Scientist: The site on this type III pantothenate kinase from Adlercreutzia combines leucine-rich helical surface with loops bearing polar and charged groups. How can a small helical binder cover the greasy parts without stranding a polar group away from water? These are the sequences.

Target: MKMNFSDPTAVGADRVAEMVGAKSTYGAPALVIDLGTSTTFELLDEAGAFRGGIIAPGMKLGAQALARGAAQLAAVELRAPKSLLGRTTAEAMQAGIVMGEVARIDGLIDMIWADCGYTTPVVLVGQHAEAIAALMTHAVTVDQTLALRGLLELYAANTRR

Starting binder: MSEEEKELIEEAREMLEEIEELVDNRGGGGSTDEVYDAFDEVFAVLEKLFEEFKDSDDPELYRKIYRIFRKFFRDMQKFAEQEEQ

Here is the predicted structure of the unmutated complex.
Amino acid sequence: MKMNFSDPTAVGADRVAEMVGAKSTYGAPALVIDLGTSTTFELLDEAGAFRGGIIAPGMKLGAQALARGAAQLAAVELRAPKSLLGRTTAEAMQAGIVMGEVARIDGLIDMIWADCGYTTPVVLVGQHAEAIAALMTHAVTVDQTLALRGLLELYAANTRR
Amino acid sequence: MSEEEKELIEEAREMLEEIEELVDNRGGGGSTDEVYDAFDEVFAVLEKLFEEFKDSDDPELYRKIYRIFRKFFRDMQKFAEQEEQ
């Protein structure tokens, strides 16, 4: 697959690398979810074309927003809560941030599949991917070398060698 | 992260800096083939680095390797866009 490196988005090259890696490893269609500064969803459609995506704030960004927006709130660790409903402010924030992310990802997968009319393999990458995958309803594959393999494939496809 | 992996990362970084200088000095007589040959040399280092990494569980190593791969690709993309104009 030959990709245009002139994507005008702030994360264009990273998205291309992930899509190339996903196509070469998992085929088409595929859904790639990247847990970073933003949480992004990228759909590789049945024809192997990049259909589009979703960008949401990542968990760290959400935690920072709560801390800034409510000056009395302390920073919280990003890990699974012991119970869904917190008994302290910190527990409530942790639950909202972490389980909210899990629920958002599971729900958006369903919405994406409904919109495109088919299901896909789902590949999860990025910070906390294994912990989030363990909490999700959907079965996903965590593949932390996805973007690196995509970059290697892009170079091989475009080299004069 | 092993010392060998640290050395490979630093080698790749230094080679990319040399390419930036080579590209900047092309008005003085450098060739497009020289630049692509230099990128091929960086790529060989990056392939070696990936082979050392792919079975690793070290998240700090992933972050550093990913950053150097991204820089490599951005530099090559920028050079390729220049050649198309």

Colleague: The structures, and every verdict on whether binding rises, falls or holds, come from computation rather than measurement. The starting binder has no reliable placement on the target. It is our initial reference, meaning the best design so far, on which each trial builds.

Scientist: What happens with glutamine in place of the binder's Asp33, tyrosine in place of Phe73 and tryptophan in place of Trp77's predecessor, Gln77?

Colleague: The design ranks better and becomes the reference, with all three replacements carried forward. It now has a defined pose. On binder helix 3, Tyr73 lies against target Leu151 and Leu154, and Trp77 meets target Pro8. Gln33, on helix 2, makes no lasting contact. Aromatic rings suit such nonpolar partners, though no single replacement can take the credit.

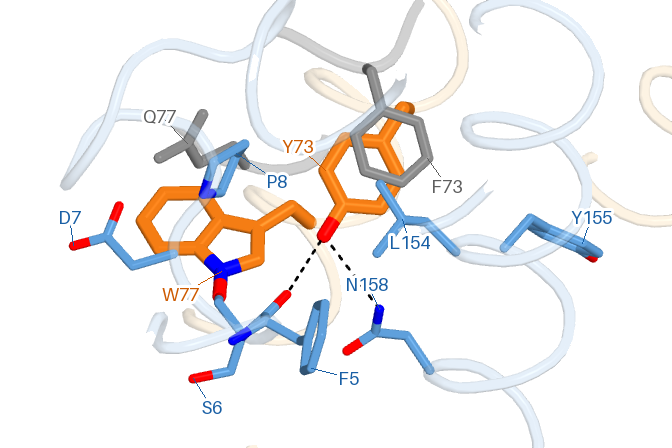
Tyrosine in place of Phe73 and tryptophan in place of Gln77 near target Pro8, Leu154 and Tyr155, with old side chains gray, new ones orange and target residues blue. Each close-up shows one of several predicted models, with close polar atoms joined by dashes; the description keeps to bonds found in a majority of the models.

Scientist: How about valine in place of Phe69, with leucine in place of Trp77?

Colleague: Computed binding goes down sharply, and the pose becomes uncertain. In the reference, binder Phe69 on helix 3 spans target Leu148, Leu151 and Leu152, while Trp77 covers target Pro8. Both new side chains are greasy but smaller, so lost coverage is a plausible cause.

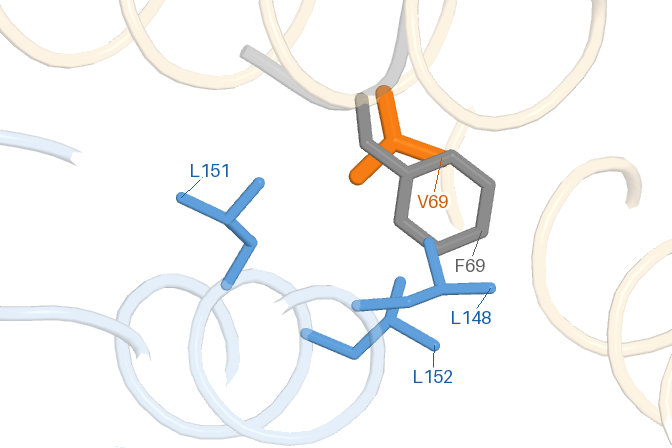
Valine in place of Phe69, with target Leu148, Leu151 and Leu152.

Scientist: And lysine in place of Phe43, with phenylalanine in place of Tyr73?

Colleague: That ranks far worse, with no dependable pose. Binder Phe43, on helix 2, rests against target Leu152 and Tyr155, and lysine would bring a charge to that surface. Position 73 also loses its hydroxyl. Either could be responsible.

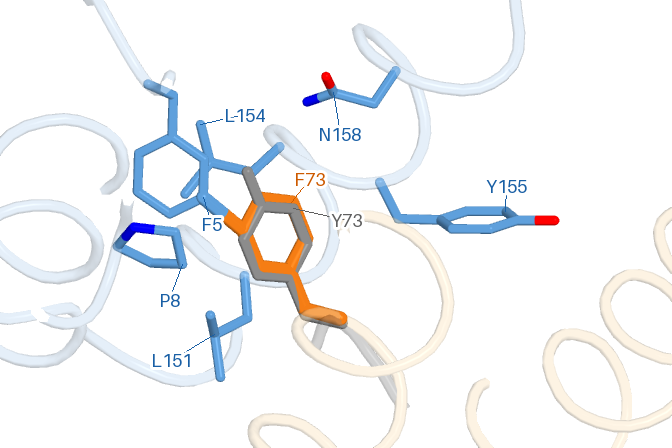
Phenylalanine in place of Tyr73, with target Leu151, Leu154, Tyr155 and Asn158.

Scientist: What does glutamate in place of Trp77 do alone?

Colleague: The modelled interaction gets weaker, and the placement is no longer trustworthy. A carboxylate is probably a poor substitute for a nonpolar surface against target Pro8, and it may also be repelled by the neighbouring target Asp7.

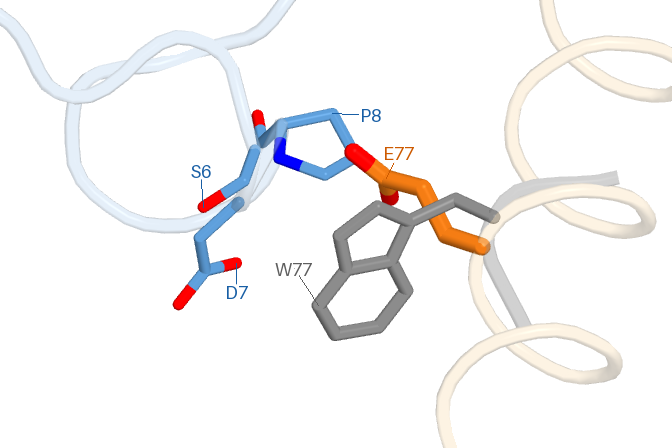
Glutamate in place of Trp77, with the variant laid onto the earlier design's pose beside target Ser6, Asp7 and Pro8.

Scientist: Suppose we put valine in place of Glu84, in the binder's tail.

Colleague: It ranks far worse and loses its defined pose. Glu84 has no persistent target contact, so the contacts don't explain this. The reference's pose may simply be easy to upset, which argues for caution in interpreting such losses.

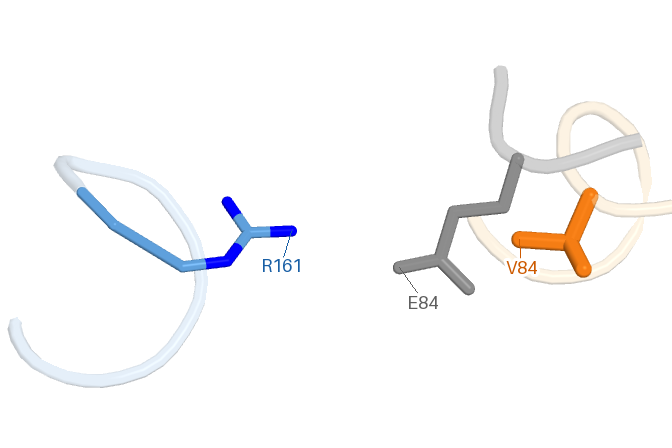
Valine in place of Glu84, with target Arg161.

Scientist: What about alanine in place of Leu46, phenylalanine in place of Tyr62 and histidine in place of Glu84?

Colleague: Computed binding drops steeply, leaving the pose unresolved. Binder Leu46 on helix 2 only grazes target Leu152, and Tyr62 on helix 3 leans on target Leu148. Since a replacement at 84 alone can do as much damage, neither contact is shown to be essential.

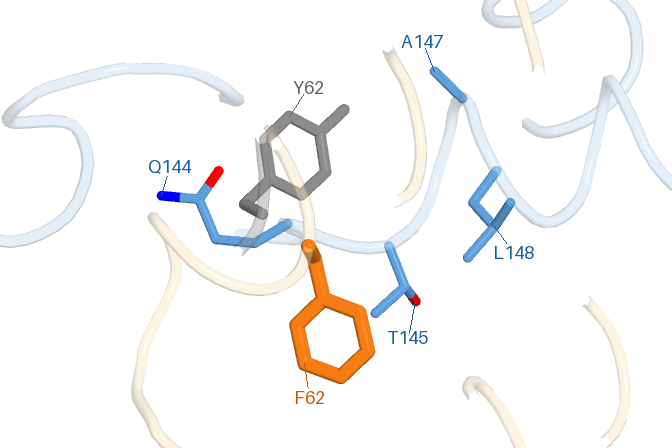
Phenylalanine in place of Tyr62, with target Gln144, Thr145, Ala147 and Leu148.

Scientist: Now take glutamate in place of Phe43, methionine in place of Tyr62 and threonine in place of Glu84.

Colleague: The modelled interaction gets much weaker, and no convincing placement emerges. The binder gives up the ring facing target Leu152 and Tyr155, and the ring on target Leu148. Burying glutamate would be costly, but the other replacements cloud that explanation.

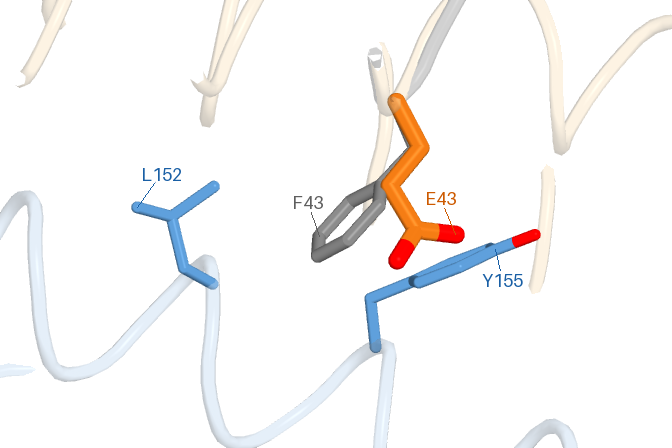
Glutamate in place of Phe43, with the variant laid onto the earlier design's pose beside target Leu152 and Tyr155.

Scientist: How does histidine in place of Tyr36 fare alongside valine in place of Tyr73?

Colleague: The pair ranks far worse, without a settled pose. Binder Tyr36, on helix 2, merely brushes target Tyr155, whereas Tyr73 sits against target Leu151 and Leu154. Valine's short reach is the more obvious suspect, though it isn't isolated.

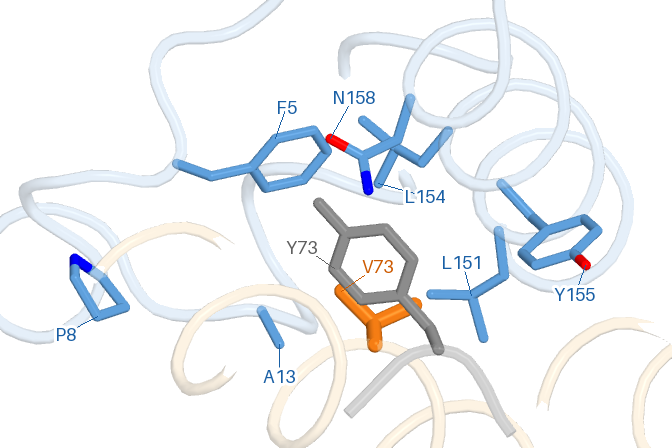
Valine in place of Tyr73, with target Pro8, Leu151, Leu154 and Tyr155.

Scientist: And asparagine in place of Phe50, glutamine in place of Phe53 and isoleucine in place of Tyr66?

Colleague: Computed binding goes far down, and the pose is again uncertain. The binder's two phenylalanines, on helix 2, cover target Thr145 and Leu148, with Phe50 also reaching target Arg149 and Leu152. Binder Tyr66, on helix 3, contacts target Ala147, Leu148 and Leu151 and hydrogen-bonds to target Asp14. Amides offer less greasy surface and isoleucine cannot make that bond, so several losses probably add up.

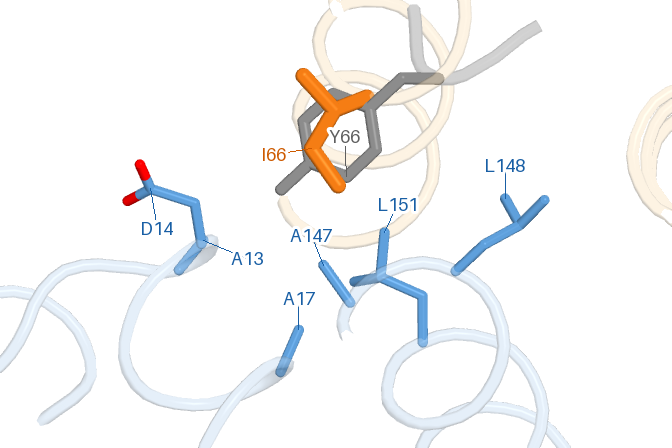
Isoleucine in place of Tyr66, with target Asp14, Ala147, Leu148 and Leu151.

Scientist: What if tyrosine goes in place of Leu46?

Colleague: The design ranks far worse and cannot be placed with confidence. Binder Leu46 hardly reaches target Leu152, so little direct contact is at stake. The bulkier ring might crowd the interface or the binder's own helices, but that is conjecture.

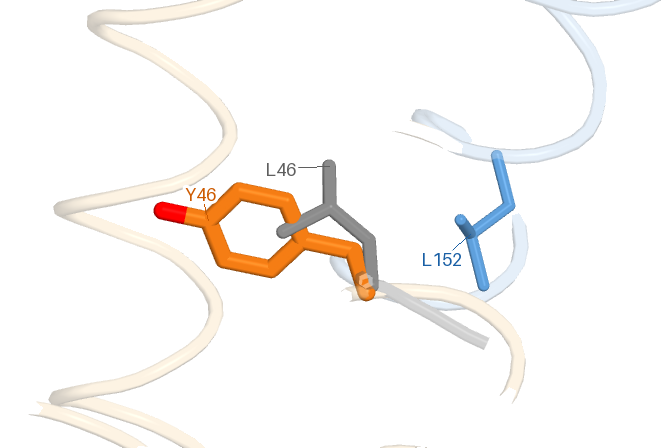
Tyrosine in place of Leu46, with target Leu152.

Scientist: And tyrosine in place of Phe53?

Colleague: The modelled interaction gets weaker, although a pose survives. The new ring keeps target Thr145 but loses target Leu148. Binder Tyr62 picks up target Thr145 and binder Tyr73 picks up target Phe5, without making up the difference. The hydroxyl may draw the ring away from the leucine.

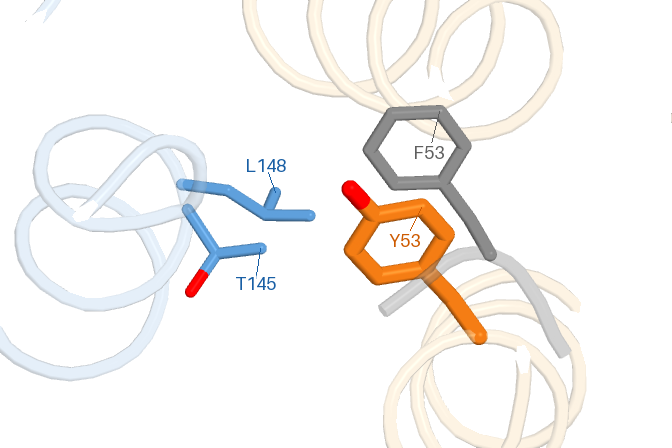
Tyrosine in place of Phe53, with target Thr145 and Leu148.

Scientist: What comes of histidine in place of Phe43, with arginine in place of Ala80?

Colleague: Computed binding goes up, and both replacements enter the reference. Binder His43 keeps a ring against target Tyr155, while letting go of target Leu152. On helix 3, Ala80 has no regular partner, but arginine reaches target Asn158, lying along it and hydrogen-bonding to its backbone. That added reach may account for the gain, though the two aren't separated.

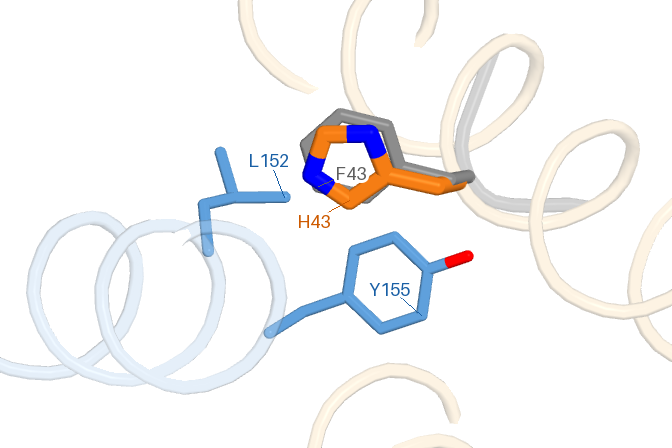
Histidine in place of Phe43, with target Leu152 and Tyr155.

Scientist: What about tryptophan in place of Tyr36?

Colleague: The modelled interaction gets much stronger, making this the reference. Where tyrosine just skims target Tyr155, tryptophan settles against target Thr159 and Arg160. Binder Tyr73 also gains target Ser6, and binder Met76 and Trp77 gain target Asn158, while a backbone hydrogen bond between binder Asp40 and target Tyr155 disappears. The broad indole suits the flank of an arginine, and it seems to help seat the neighbouring helix too.

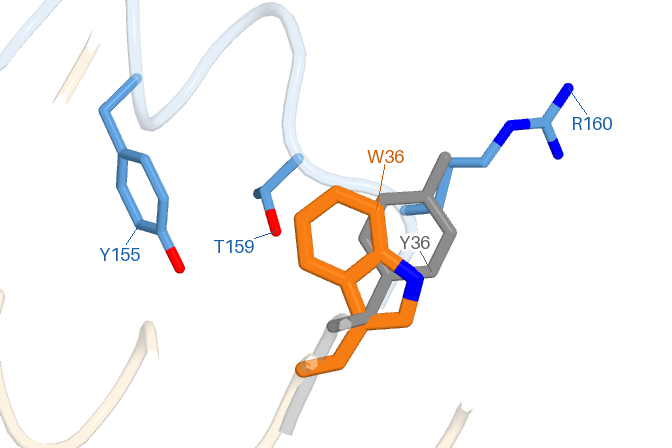
Tryptophan in place of Tyr36, with target Tyr155, Thr159 and Arg160.

Scientist: Consider valine in place of Phe53, aspartate in place of Tyr66 and phenylalanine in place of Tyr73.

Colleague: That ranks far worse. Binder Val53 scarcely reaches target Thr145 and Leu148. Asp66 loses tyrosine's bond to target Asp14, which it would tend to repel, and keeps just a glancing contact with target Leu148. Phe73 retains target Leu151 and Leu154 and adds Met3, but lacks the hydrogen bonds that Tyr73 by now makes to target Asn158 and the Ser6 backbone. All three could contribute.

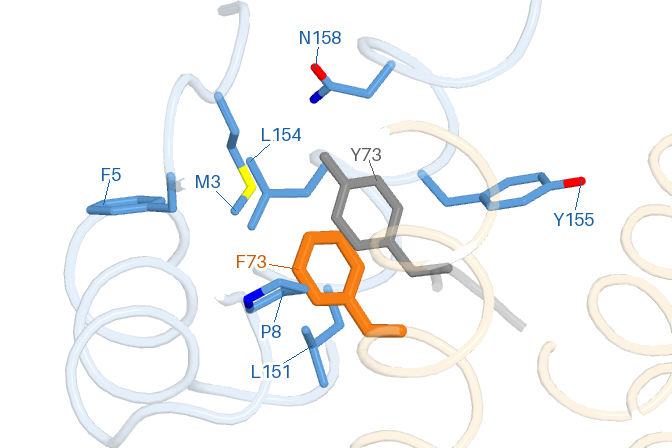
Phenylalanine in place of Tyr73, with target Met3, Leu151, Leu154 and Asn158.

Scientist: And glutamine in place of Glu11, aspartate in place of Arg74 and leucine in place of Trp77?

Colleague: Computed binding is about unchanged, so the reference stays. Binder position 11, on helix 1, has no stable target contact either way. Asp74 on helix 3 gives up target Pro8, and Leu77 loses target Ser6, Asp7 and Pro8, only brushing Asn158. Binder Tyr73 also releases target Ser6, and binder Trp36 releases target Arg160. New contacts may compensate, including binder Glu47 with target Leu152 and binder Arg70 with target Leu151. Trp77 thus looks dispensable in this setting.

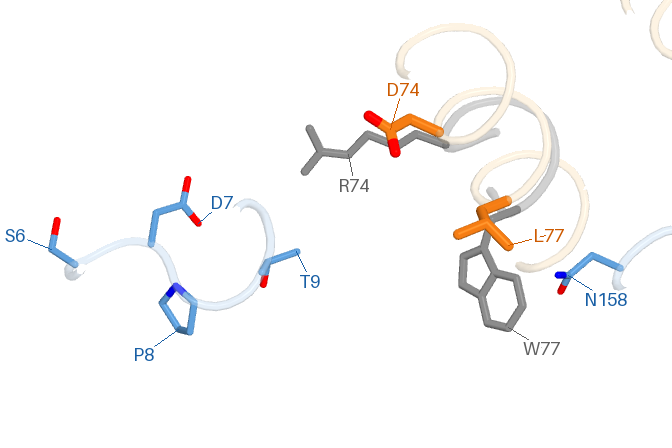
Leucine in place of Trp77 and aspartate in place of Arg74, with target Ser6, Asp7, Pro8 and Asn158.

Scientist: How about phenylalanine in place of His43, phenylalanine in place of Tyr62 and glutamine in place of Tyr73?

Colleague: The modelled interaction gets far weaker. Binder Phe43 regains target Leu152, but Phe62 only skirts target Gln144 and Leu148. Gln73 keeps just target Leu151, losing the tyrosine's wider coverage and hydrogen bonds, and binder Met76 and Trp77 come away from target Asn158. Position 73 is a likely contributor, though not isolated.

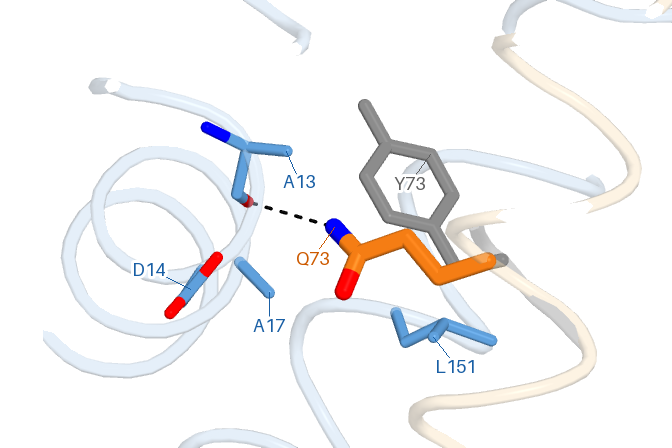
Glutamine in place of Tyr73, with the old binder laid onto the new pose beside target Ala13, Asp14, Ala17 and Leu151.

Scientist: Which design comes out best overall?

Colleague: The one carrying Gln33, Trp36, His43, Tyr73, Trp77 and Arg80. It ranks far better than the start, and its interface is predicted with confidence.

Final binder: MSEEEKELIEEAREMLEEIEELVDNRGGGGSTQEVWDAFDEVHAVLEKLFEEFKDSDDPELYRKIYRIFRKFYRDMWKFREQEEQ

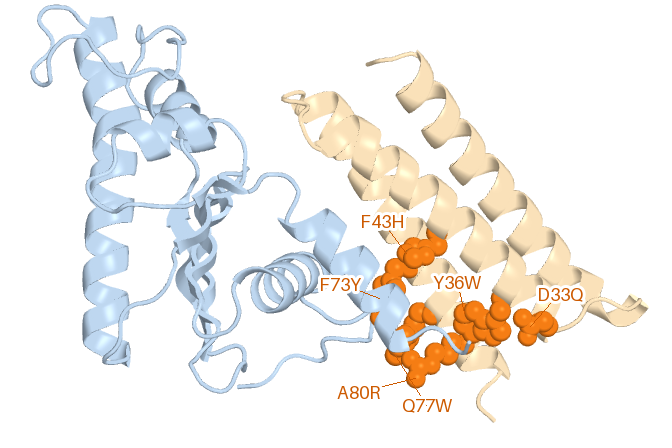
The whole final complex, target pale blue and binder pale orange, with side chains that differ from the start as orange spheres.

Scientist: So what does this target want from a binder?

Colleague: The predictions favor aromatic coverage of its leucines, edged with polar contacts. Binder Phe50, Phe53, Tyr62 and Phe69 gather around target Leu148, while rings at binder 39, 43 and 72 meet target Tyr155. Binder Tyr66 and Tyr73 combine nonpolar contact with hydrogen bonds, the former to target Asp14 and the latter to target Ser6 and Asn158. Every trial replacing either tyrosine ranks far worse, though always with other replacements present.

At the rim, they favor tryptophan at binder 36 against target Thr159 and Arg160, the clearest single gain, and a long hydrogen-bond donor such as binder Arg80 at target Asn158. Binder Arg70 and Asp40 form salt bridges with target Asp14 and Arg161, respectively.

On the binder, the predictions argue against tyrosine at 46 or 53, glutamate at 77 and, for unclear reasons, valine at 84. More tentatively, they argue against charge at 43 or 66, and against shrinking the rings that cover the target's leucines.